# Shaping a Minibinder Against an ArsR-Family Regulator

The target is an ArsR-family transcriptional regulator from Methylobacteriaceae, possibly a single domain of the full protein. Its binding site is largely helical and rich in leucine, with charged residues and loops around it.

Target sequence: MNDDAALSMLVALAQETRLAVLLTLLRHLPDGVSAGRLAEAVGCAPSTLSFHVQHLAGAGLVRSHRQAQSVVYFAVPDTVGGLTTFLTRECCQGRPESCGLPPVGRMTQGQGCS

The starting binder has 72 residues and three helices: MPEFLKKLFGNKDFKEAFKNMKKAVKIATNIIKNAKKSGKKISKKDKKIAISAFKVVLKFFYFFEKKLKKLQ

Structure prediction before any mutation:
């Protein structure tokens, strides 16, 4: 992951509605959430959701799939882990404990299925 | 709004951490945008500021991951 990609993801996540959207999608993995249900879950108008999801998709945090007459959204599971790895490398020399964080374990990286 | 969102966004410590993360992202973004616009390399001072901002963001994601485990 390069600096521009990481920065794009950070900008996309630095907004309440977009963070709520991503959290909702992560909790539904491996399934997606329809646009209508997602808008209802985060409490925004459909046009507002579409605007925010476009930002998340542009940052690579969310994917869409057309299913019949609906759009279904999915979180991209490995992207958040990649962002954390990038930040640890750039700020903590790959050692989270040097930034006052717990040591990085391979179990936290390899548990993306749950 | 789902209950897990209400609990998370209503948490005082999360609100503060997210506010600081938003500020840090803005600072880092402005430094990188200005360097691209000018075509000049990032100054030593600005690089130090950007690294400090990324540390704030990393602390937010650590807090965020911990809170997600609690809500699950």
């Amino acid at each position: 992951m390069n600096d521009d990609a990481a920065l794009s993801m950070l900008v996309a996540l630095a907004q309440e509605t977009r963070l709520a959207v991503l959290l909702t999608l992560l909790r539904h993995l491996p399934d997606g959430v329809s646009a209508g249900r997602l808008a209802e879950a985060v409490g925004c108008a459909p046009s507002t959701l579409s605007f925010h999801v476009q930002h998340l998709a542009g940052a690579g945090l969310v994917r869409s799939h057309r299913q019949a007459q609906s759009v279904v959204y999915f979180a991209v599971p490995d992207t958040v882990g990649g962002l954390t790895t990038f930040l640890t490398r750039e700020c903590c020399q790959g050692r989270p404990e040097s930034c006052g964080l717990p040591p990085v374990g391979r179990m936290t990286q390899g548990q993306g299925c749950s | 709004m789902p209950e897990f969102l209400k609990k998370l966004f209503g948490n005082k410590d999360f609100k503060e951490a997210f506010k600081n993360m938003k500020k840090a992202v803005k600072i880092a973004t402005n430094i990188i945008k200005n360097a691209k616009k000018s075509g000049k390399k990032i100054s030593k001072k600005d690089k130090k500021i950007a690294i400090s901002a990324f540390k704030v963001v990393l602390k937010f994601f650590y807090f965020f991951e911990k809170k997600l485990k609690k809500l699950q």

Everything said here about structures and binding comes from computation, with nothing measured. Each candidate changes the binder and is compared with the reference, the best design up to that point.

## Around the binder's first two helices

Q: What does F9L/F18M do to helices 1 and 2?

A: It is expected to reduce affinity. In the reference, binder Phe9 lies against target Glu16, Leu19 and Ala20, while binder Phe18 covers target Ala14, Gln15, Glu16 and Leu19. The candidate cannot be placed reliably, so its contacts are unknown. Broad rings may cover this patch better than aliphatic chains.

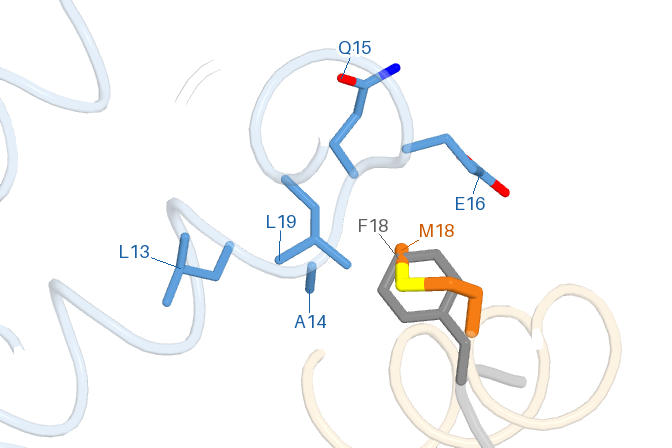
F18M beside target Ala14, Gln15, Glu16 and Leu19, with the old side chain gray, the new one orange and the target's residues blue. These views use one predicted model apiece and draw its polar contacts as dashes; some don't hold up in repeat predictions, and the text doesn't count them.

Q: How does helix 2 respond to A28V/I32V?

A: Predicted affinity is essentially unchanged, and the reference stays. Binder Val32 meets target Leu7 as isoleucine did, and binder Val28 grazes the same leucine, where alanine had no stable contact. This spot seems to accept a modest reshuffling of hydrophobic bulk.

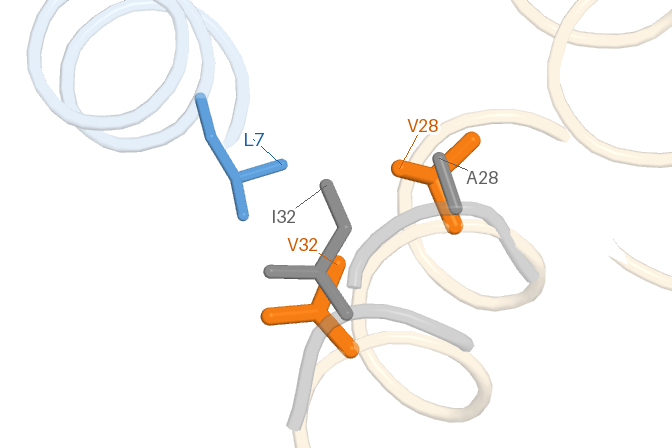
I32V and A28V next to target Leu7.

Q: What about F4R/Y62I, in helices 1 and 3?

A: The predicted effect is strongly negative, with no trustworthy binding pose. Binder Phe4 had rested on target Leu23 and Arg27, and binder Tyr62 on target Leu101 and Pro102. An arginine could be repelled by Arg27, and isoleucine lacks a flat face to lay against proline. Either might contribute.

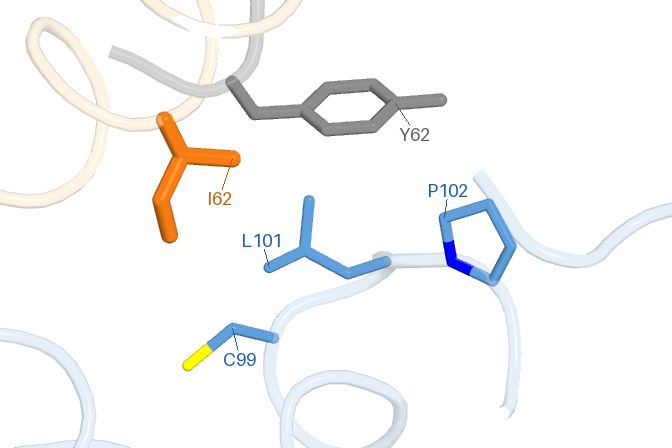
Y62I near target Cys99, Leu101 and Pro102.

Q: What happens with F9I/I32V?

A: The pair is computed to be unfavorable. Binder Ile9 keeps target Ala20 but loses the ring's contacts with Glu16 and Leu19. Binder Val32 still meets target Leu7 and was tolerated earlier, making position 9 the likelier cause.

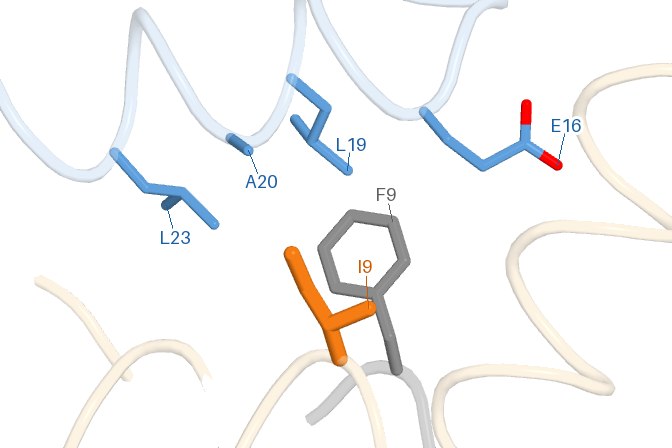
F9I with target Glu16, Leu19, Ala20 and Leu23.

## Helix 3 and the surface around target Cys91

Q: How does I51T/F54Y fare in helix 3?

A: It is expected to enhance affinity and becomes the reference. Binder Thr51 settles against target Cys91, which isoleucine only brushed. Binder Phe54 had contacted target Leu7, Leu10, Leu87 and Cys91, whereas Tyr54 lies against Phe86, Leu87, Glu90 and Cys91. A ring with a polar tip plausibly suits this boundary between hydrophobic and charged surface, though the two changes cannot be credited separately.

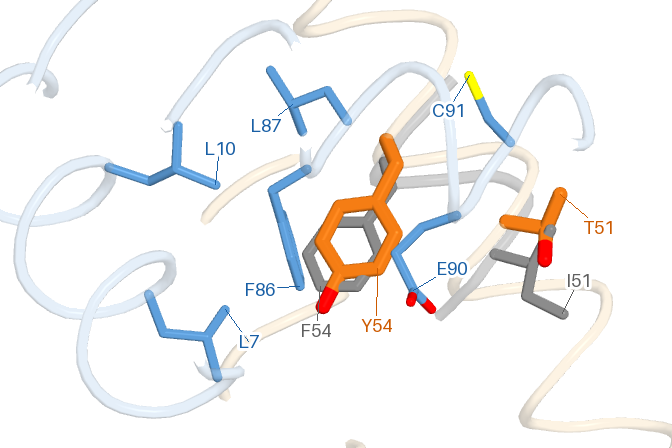
F54Y and I51T among target Leu7, Leu10, Phe86, Leu87, Glu90 and Cys91.

Q: Further along that helix, what does K55I/L58I do?

A: The predicted effect is negative. Binder Ile55 retains lysine's contacts with target Cys91 and Cys99. Binder Ile58 keeps target Leu87 and Leu101 but trades Thr88 for Cys91, and binder Tyr54 loses target Glu90. Isoleucine branches close to the backbone, which may fit this site and a helix less well.

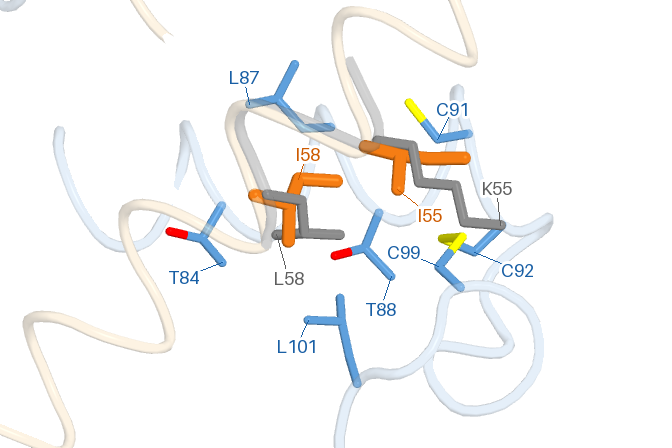
L58I and K55I near target Leu87, Thr88, Cys91, Cys99 and Leu101.

Q: And T29M/L58V, in helices 2 and 3?

A: This pair is computed to be unfavorable. Binder Met29 rests on target Leu7, where threonine only skimmed Leu7 and Val11. However, binder Val58 no longer reaches target Thr88, and binder Thr51 and Tyr54 lose target Cys91 and Glu90, respectively. Both replacements of Leu58 give up Thr88, suggesting that leucine's shape matters.

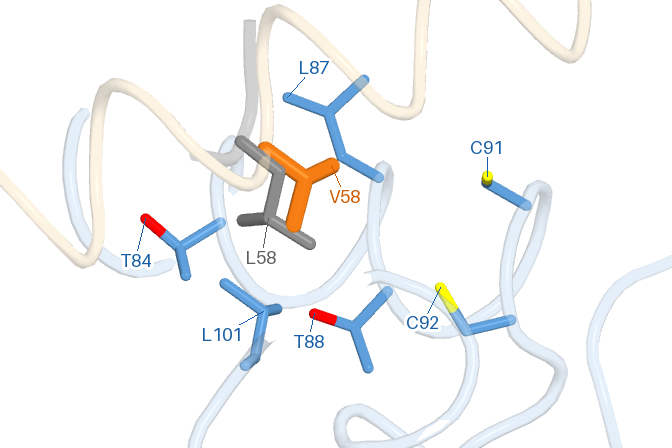
L58V with target Thr84, Leu87, Thr88 and Leu101.

## Across the three-helix face

Q: What follows from K22P/K59Q, in helices 2 and 3?

A: It is expected to reduce affinity sharply, and no reliable complex emerges. Binder Lys22 had touched target Ala14 and formed a salt bridge with Glu16, while binder Lys59 only grazed target Cys99. Proline removes the charge and cannot donate a helical backbone hydrogen bond, so it is the likelier cause.

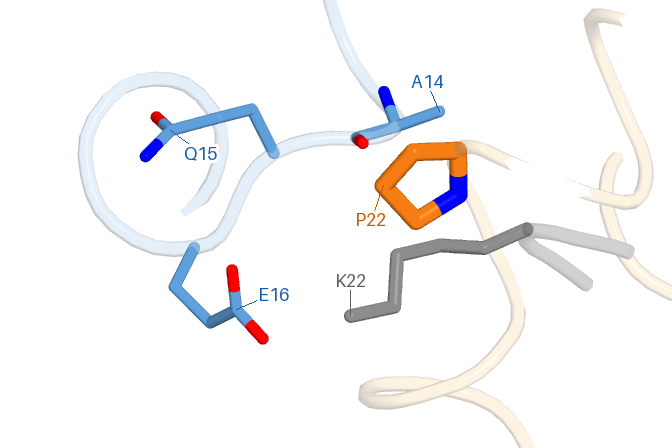
K22P, with the variant laid onto the earlier design's pose, near target Ala14, Gln15 and Glu16.

Q: How does P2A/I49R, in helices 1 and 3, compare?

A: The predicted effect is positive, and both changes carry forward. Binder Ala2 keeps proline's contact with target Ala41 and adds a backbone-to-backbone hydrogen bond, possibly helped by the NH that proline lacks. Binder Phe4 gains target Thr24, and binder Leu5 gains target Val42. Position 49 makes no stable target contact before or after, so any contribution from it is probably indirect.

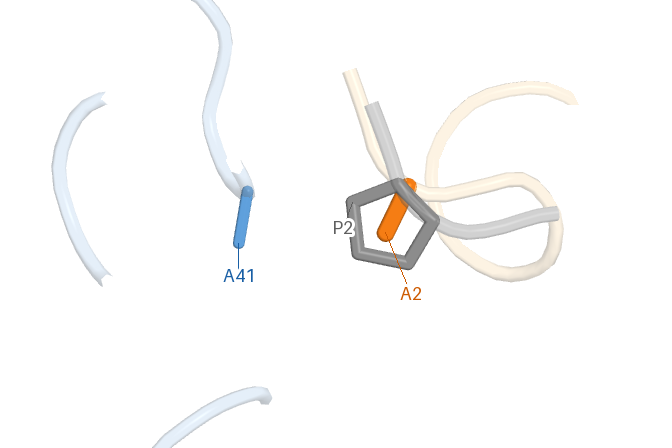
P2A beside target Ala41.

Q: What does F14L/V25Q do in helix 2?

A: It is computed to be highly unfavorable, leaving the pose uncertain. Binder Phe14 had met target Leu19, and binder Val25 sat among target Leu10, Val11 and Ala14. Putting a longer, polar glutamine into that hydrophobic patch is probably costly, though the lost ring may matter too.

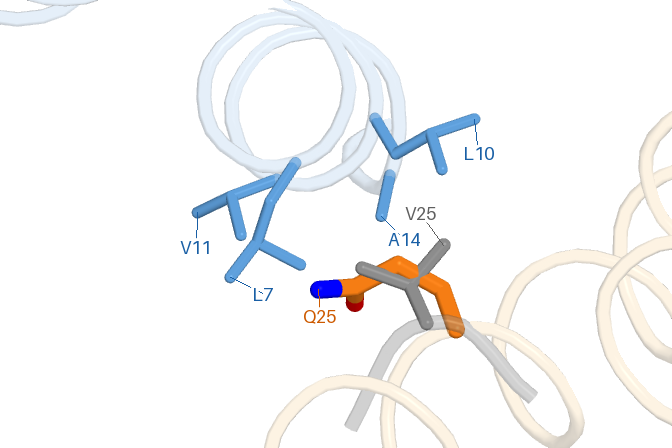
V25Q near target Leu7, Leu10, Val11 and Ala14.

Q: What about M1I/Y54L, at the N-terminus and in helix 3?

A: The predicted effect is strongly negative. Binder Leu54 touches target Leu87 and Cys91 but gives up tyrosine's Phe86 and Glu90, perhaps for lack of reach. Binder residue 1 moves from target Val42 to Thr24, His28 and Ala41. Binder Ala2 also loses target Ala41, hydrogen bond included, and binder Leu58 loses target Thr88.

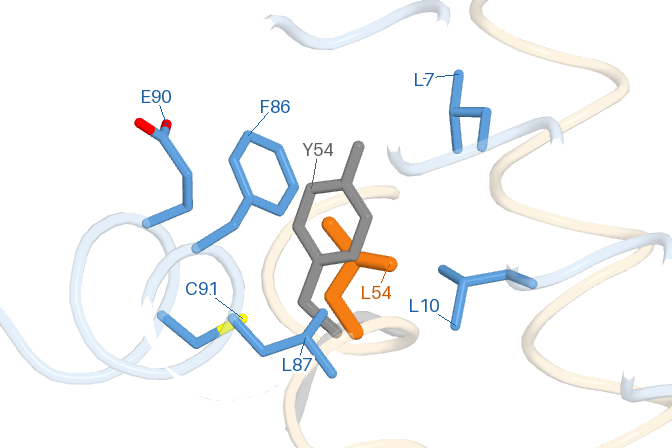
Y54L with target Phe86, Leu87, Glu90 and Cys91.

Q: How does K22M/F64W, in helices 2 and 3, perform?

A: It is expected to reduce affinity. Binder Met22 keeps target Ala14 but cannot form lysine's salt bridge with Glu16. Binder Trp64, though larger than phenylalanine, loses target Leu23 and finds no stable partner. Binder Tyr54 gains target Leu10, but binder Phe18 and Met21 lose target Ala14, and binder Leu58 loses target Thr88, suggesting a wider misfit.

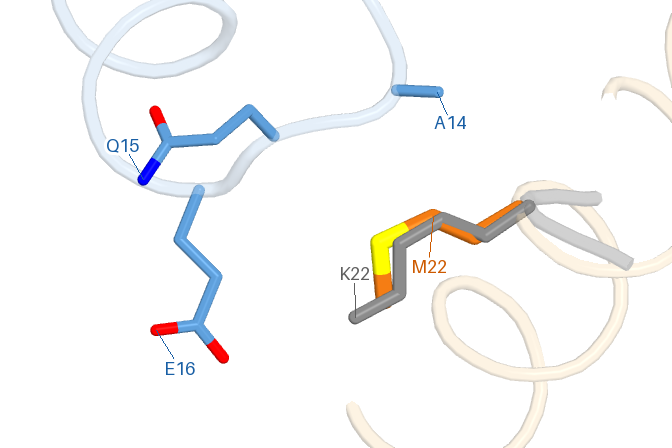
K22M near target Ala14, Gln15 and Glu16.

## The binder's N-terminus and helix 3

Q: What is the effect of F4M/K59Y?

A: The combination is computed to be unfavorable. Binder Met4 retains only target Arg27, where phenylalanine also covered Leu23 and Thr24. Binder Tyr59 merely brushes target Gly100 and Leu101, whereas lysine lay against Leu101. Binder Met1 shifts from target Val42 to Thr24 and Arg27, and the hydrogen bond from binder Ala2 disappears, as does binder Val25's contact with target Ala14. The ring at position 4 may help seat helix 1.

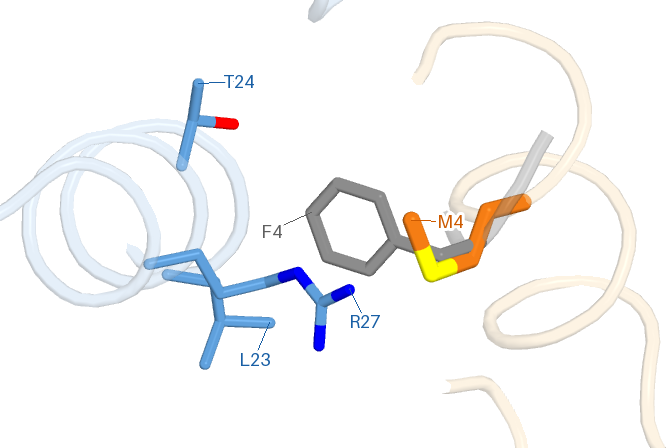
F4M beside target Leu23, Thr24 and Arg27.

Q: What comes of L5V/Y54F?

A: It is expected to reduce affinity substantially. Binder Val5 keeps target Ala20 but falls short of Leu23 and Val42, and binder Met1, Phe4 and Leu58 also lose contacts. Binder Phe54 retains target Phe86, Leu87 and Glu90 and adds Leu7 and Leu10. That points toward the shortened residue 5, although a cost from the missing hydroxyl remains possible.

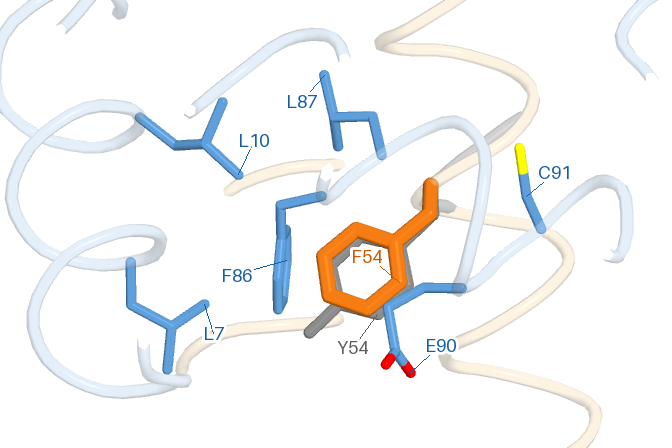
Y54F among target Leu7, Leu10, Phe86, Leu87 and Glu90.

Q: How does F14L/K55R, in helices 2 and 3, turn out?

A: The predicted effect is strongly negative. Binder Arg55 preserves lysine's contacts with target Cys91 and Cys99, but binder Leu14 loses the ring's hold on target Leu19. Binder Met1 loses target Val42, and binder Phe4 loses target Leu23 and Thr24. Both candidates containing F14L fall far behind, which implicates it without isolating it.

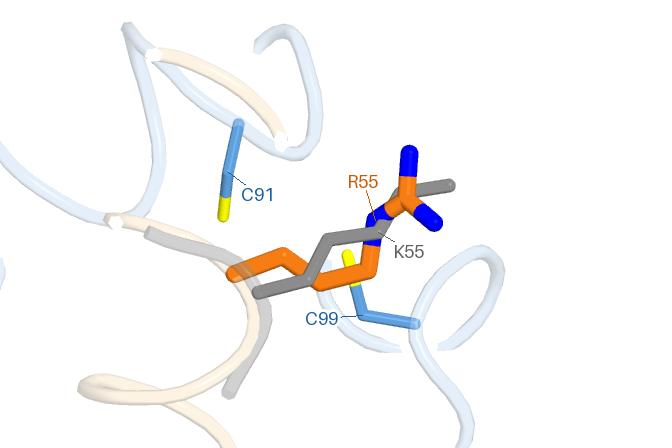
K55R next to target Cys91 and Cys99.

Q: What does M1S/A50L do?

A: It is computed to be favorable and becomes the reference. Binder Ser1 only grazes target Ala41, where methionine rested on Val42, and position 50 has no stable target contact as either residue. Binder Tyr62 gains target Met107, but binder Phe4 loses target Thr24, and binder Ala2 loses its contact and hydrogen bond with target Ala41. The contacts do not readily explain the gain.

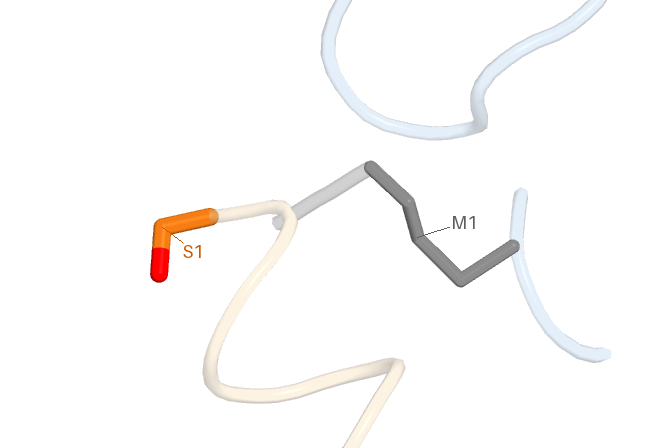
M1S, with the old binder laid onto the new pose and no target residue close enough to be drawn.

Q: How does L5F/K47R compare?

A: The predicted effect is roughly neutral, so the reference stays. Binder Phe5 keeps leucine's contacts with target Ala20, Leu23 and Val42. Binder Arg47 forms a salt bridge with target Glu90, where lysine had no stable partner. The backbone hydrogen bond to target Ala41 returns, and helix 2 gains contacts with target Asp3 and Leu7. These gains may be offset as binder Phe4 loses target Arg27, and binder Phe9 and Phe18 lose target Leu19.

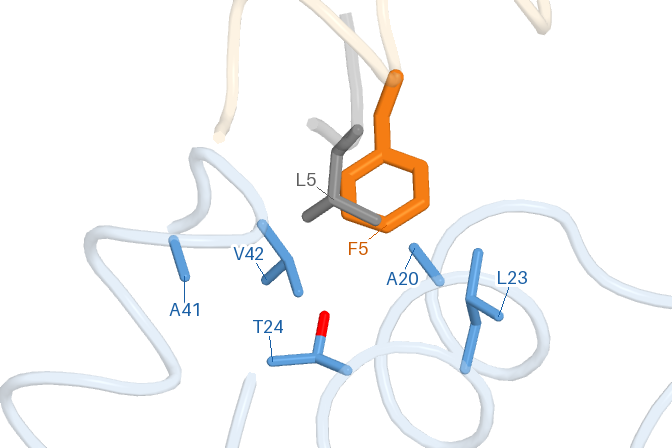
L5F near target Ala20, Leu23, Thr24, Ala41 and Val42.

## The interface as a whole

The best design carries M1S/P2A/I49R/A50L/I51T/F54Y. It has a confidently modelled interface and is predicted to bind far better than the starting binder.

Its sequence is: SAEFLKKLFGNKDFKEAFKNMKKAVKIATNIIKNAKKSGKKISKKDKKRLTSAYKVVLKFFYFFEKKLKKLQ

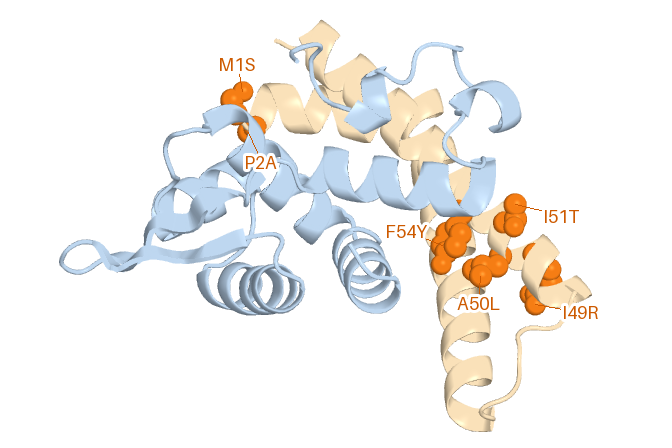
The final complex, with the target pale blue, the binder pale orange and side chains that differ from the start as orange spheres.

What does this target want? The predictions favor broad hydrophobic coverage, with the caveat that every change was tested in a pair. Around target Leu19, they favor phenylalanine at binder positions 9, 14 and 18. Toward target Leu23 and Arg27, they favor Phe4, Phe64 and a large hydrophobic residue at position 5, either leucine or phenylalanine. Compact, nonpolar binder Val25 suits target Leu10, Val11 and Ala14, while position 32 accepts isoleucine or valine.

On helix 3, the predictions favor Thr51 against target Cys91, Tyr54 between target Phe86 and Glu90, Leu58 reaching target Thr88, and Tyr62 over target Leu101 and Pro102. Binder Phe61, never varied, spans target Leu10, Leu13, Leu83, Thr84 and Leu87. Lysine remains the preferred choice at binder position 22, although its salt bridge is absent from the final model. Small N-terminal residues, Arg49 and Leu50 accompany predicted gains for less certain reasons.

The predictions argue against trading these rings for aliphatic chains, enlarging Phe64 to tryptophan, replacing Leu5 or Leu58 with beta-branched residues, putting polar groups into hydrophobic patches, or placing proline within helix 2. They also suggest that a new salt bridge may bring little benefit when hydrophobic contacts are lost elsewhere.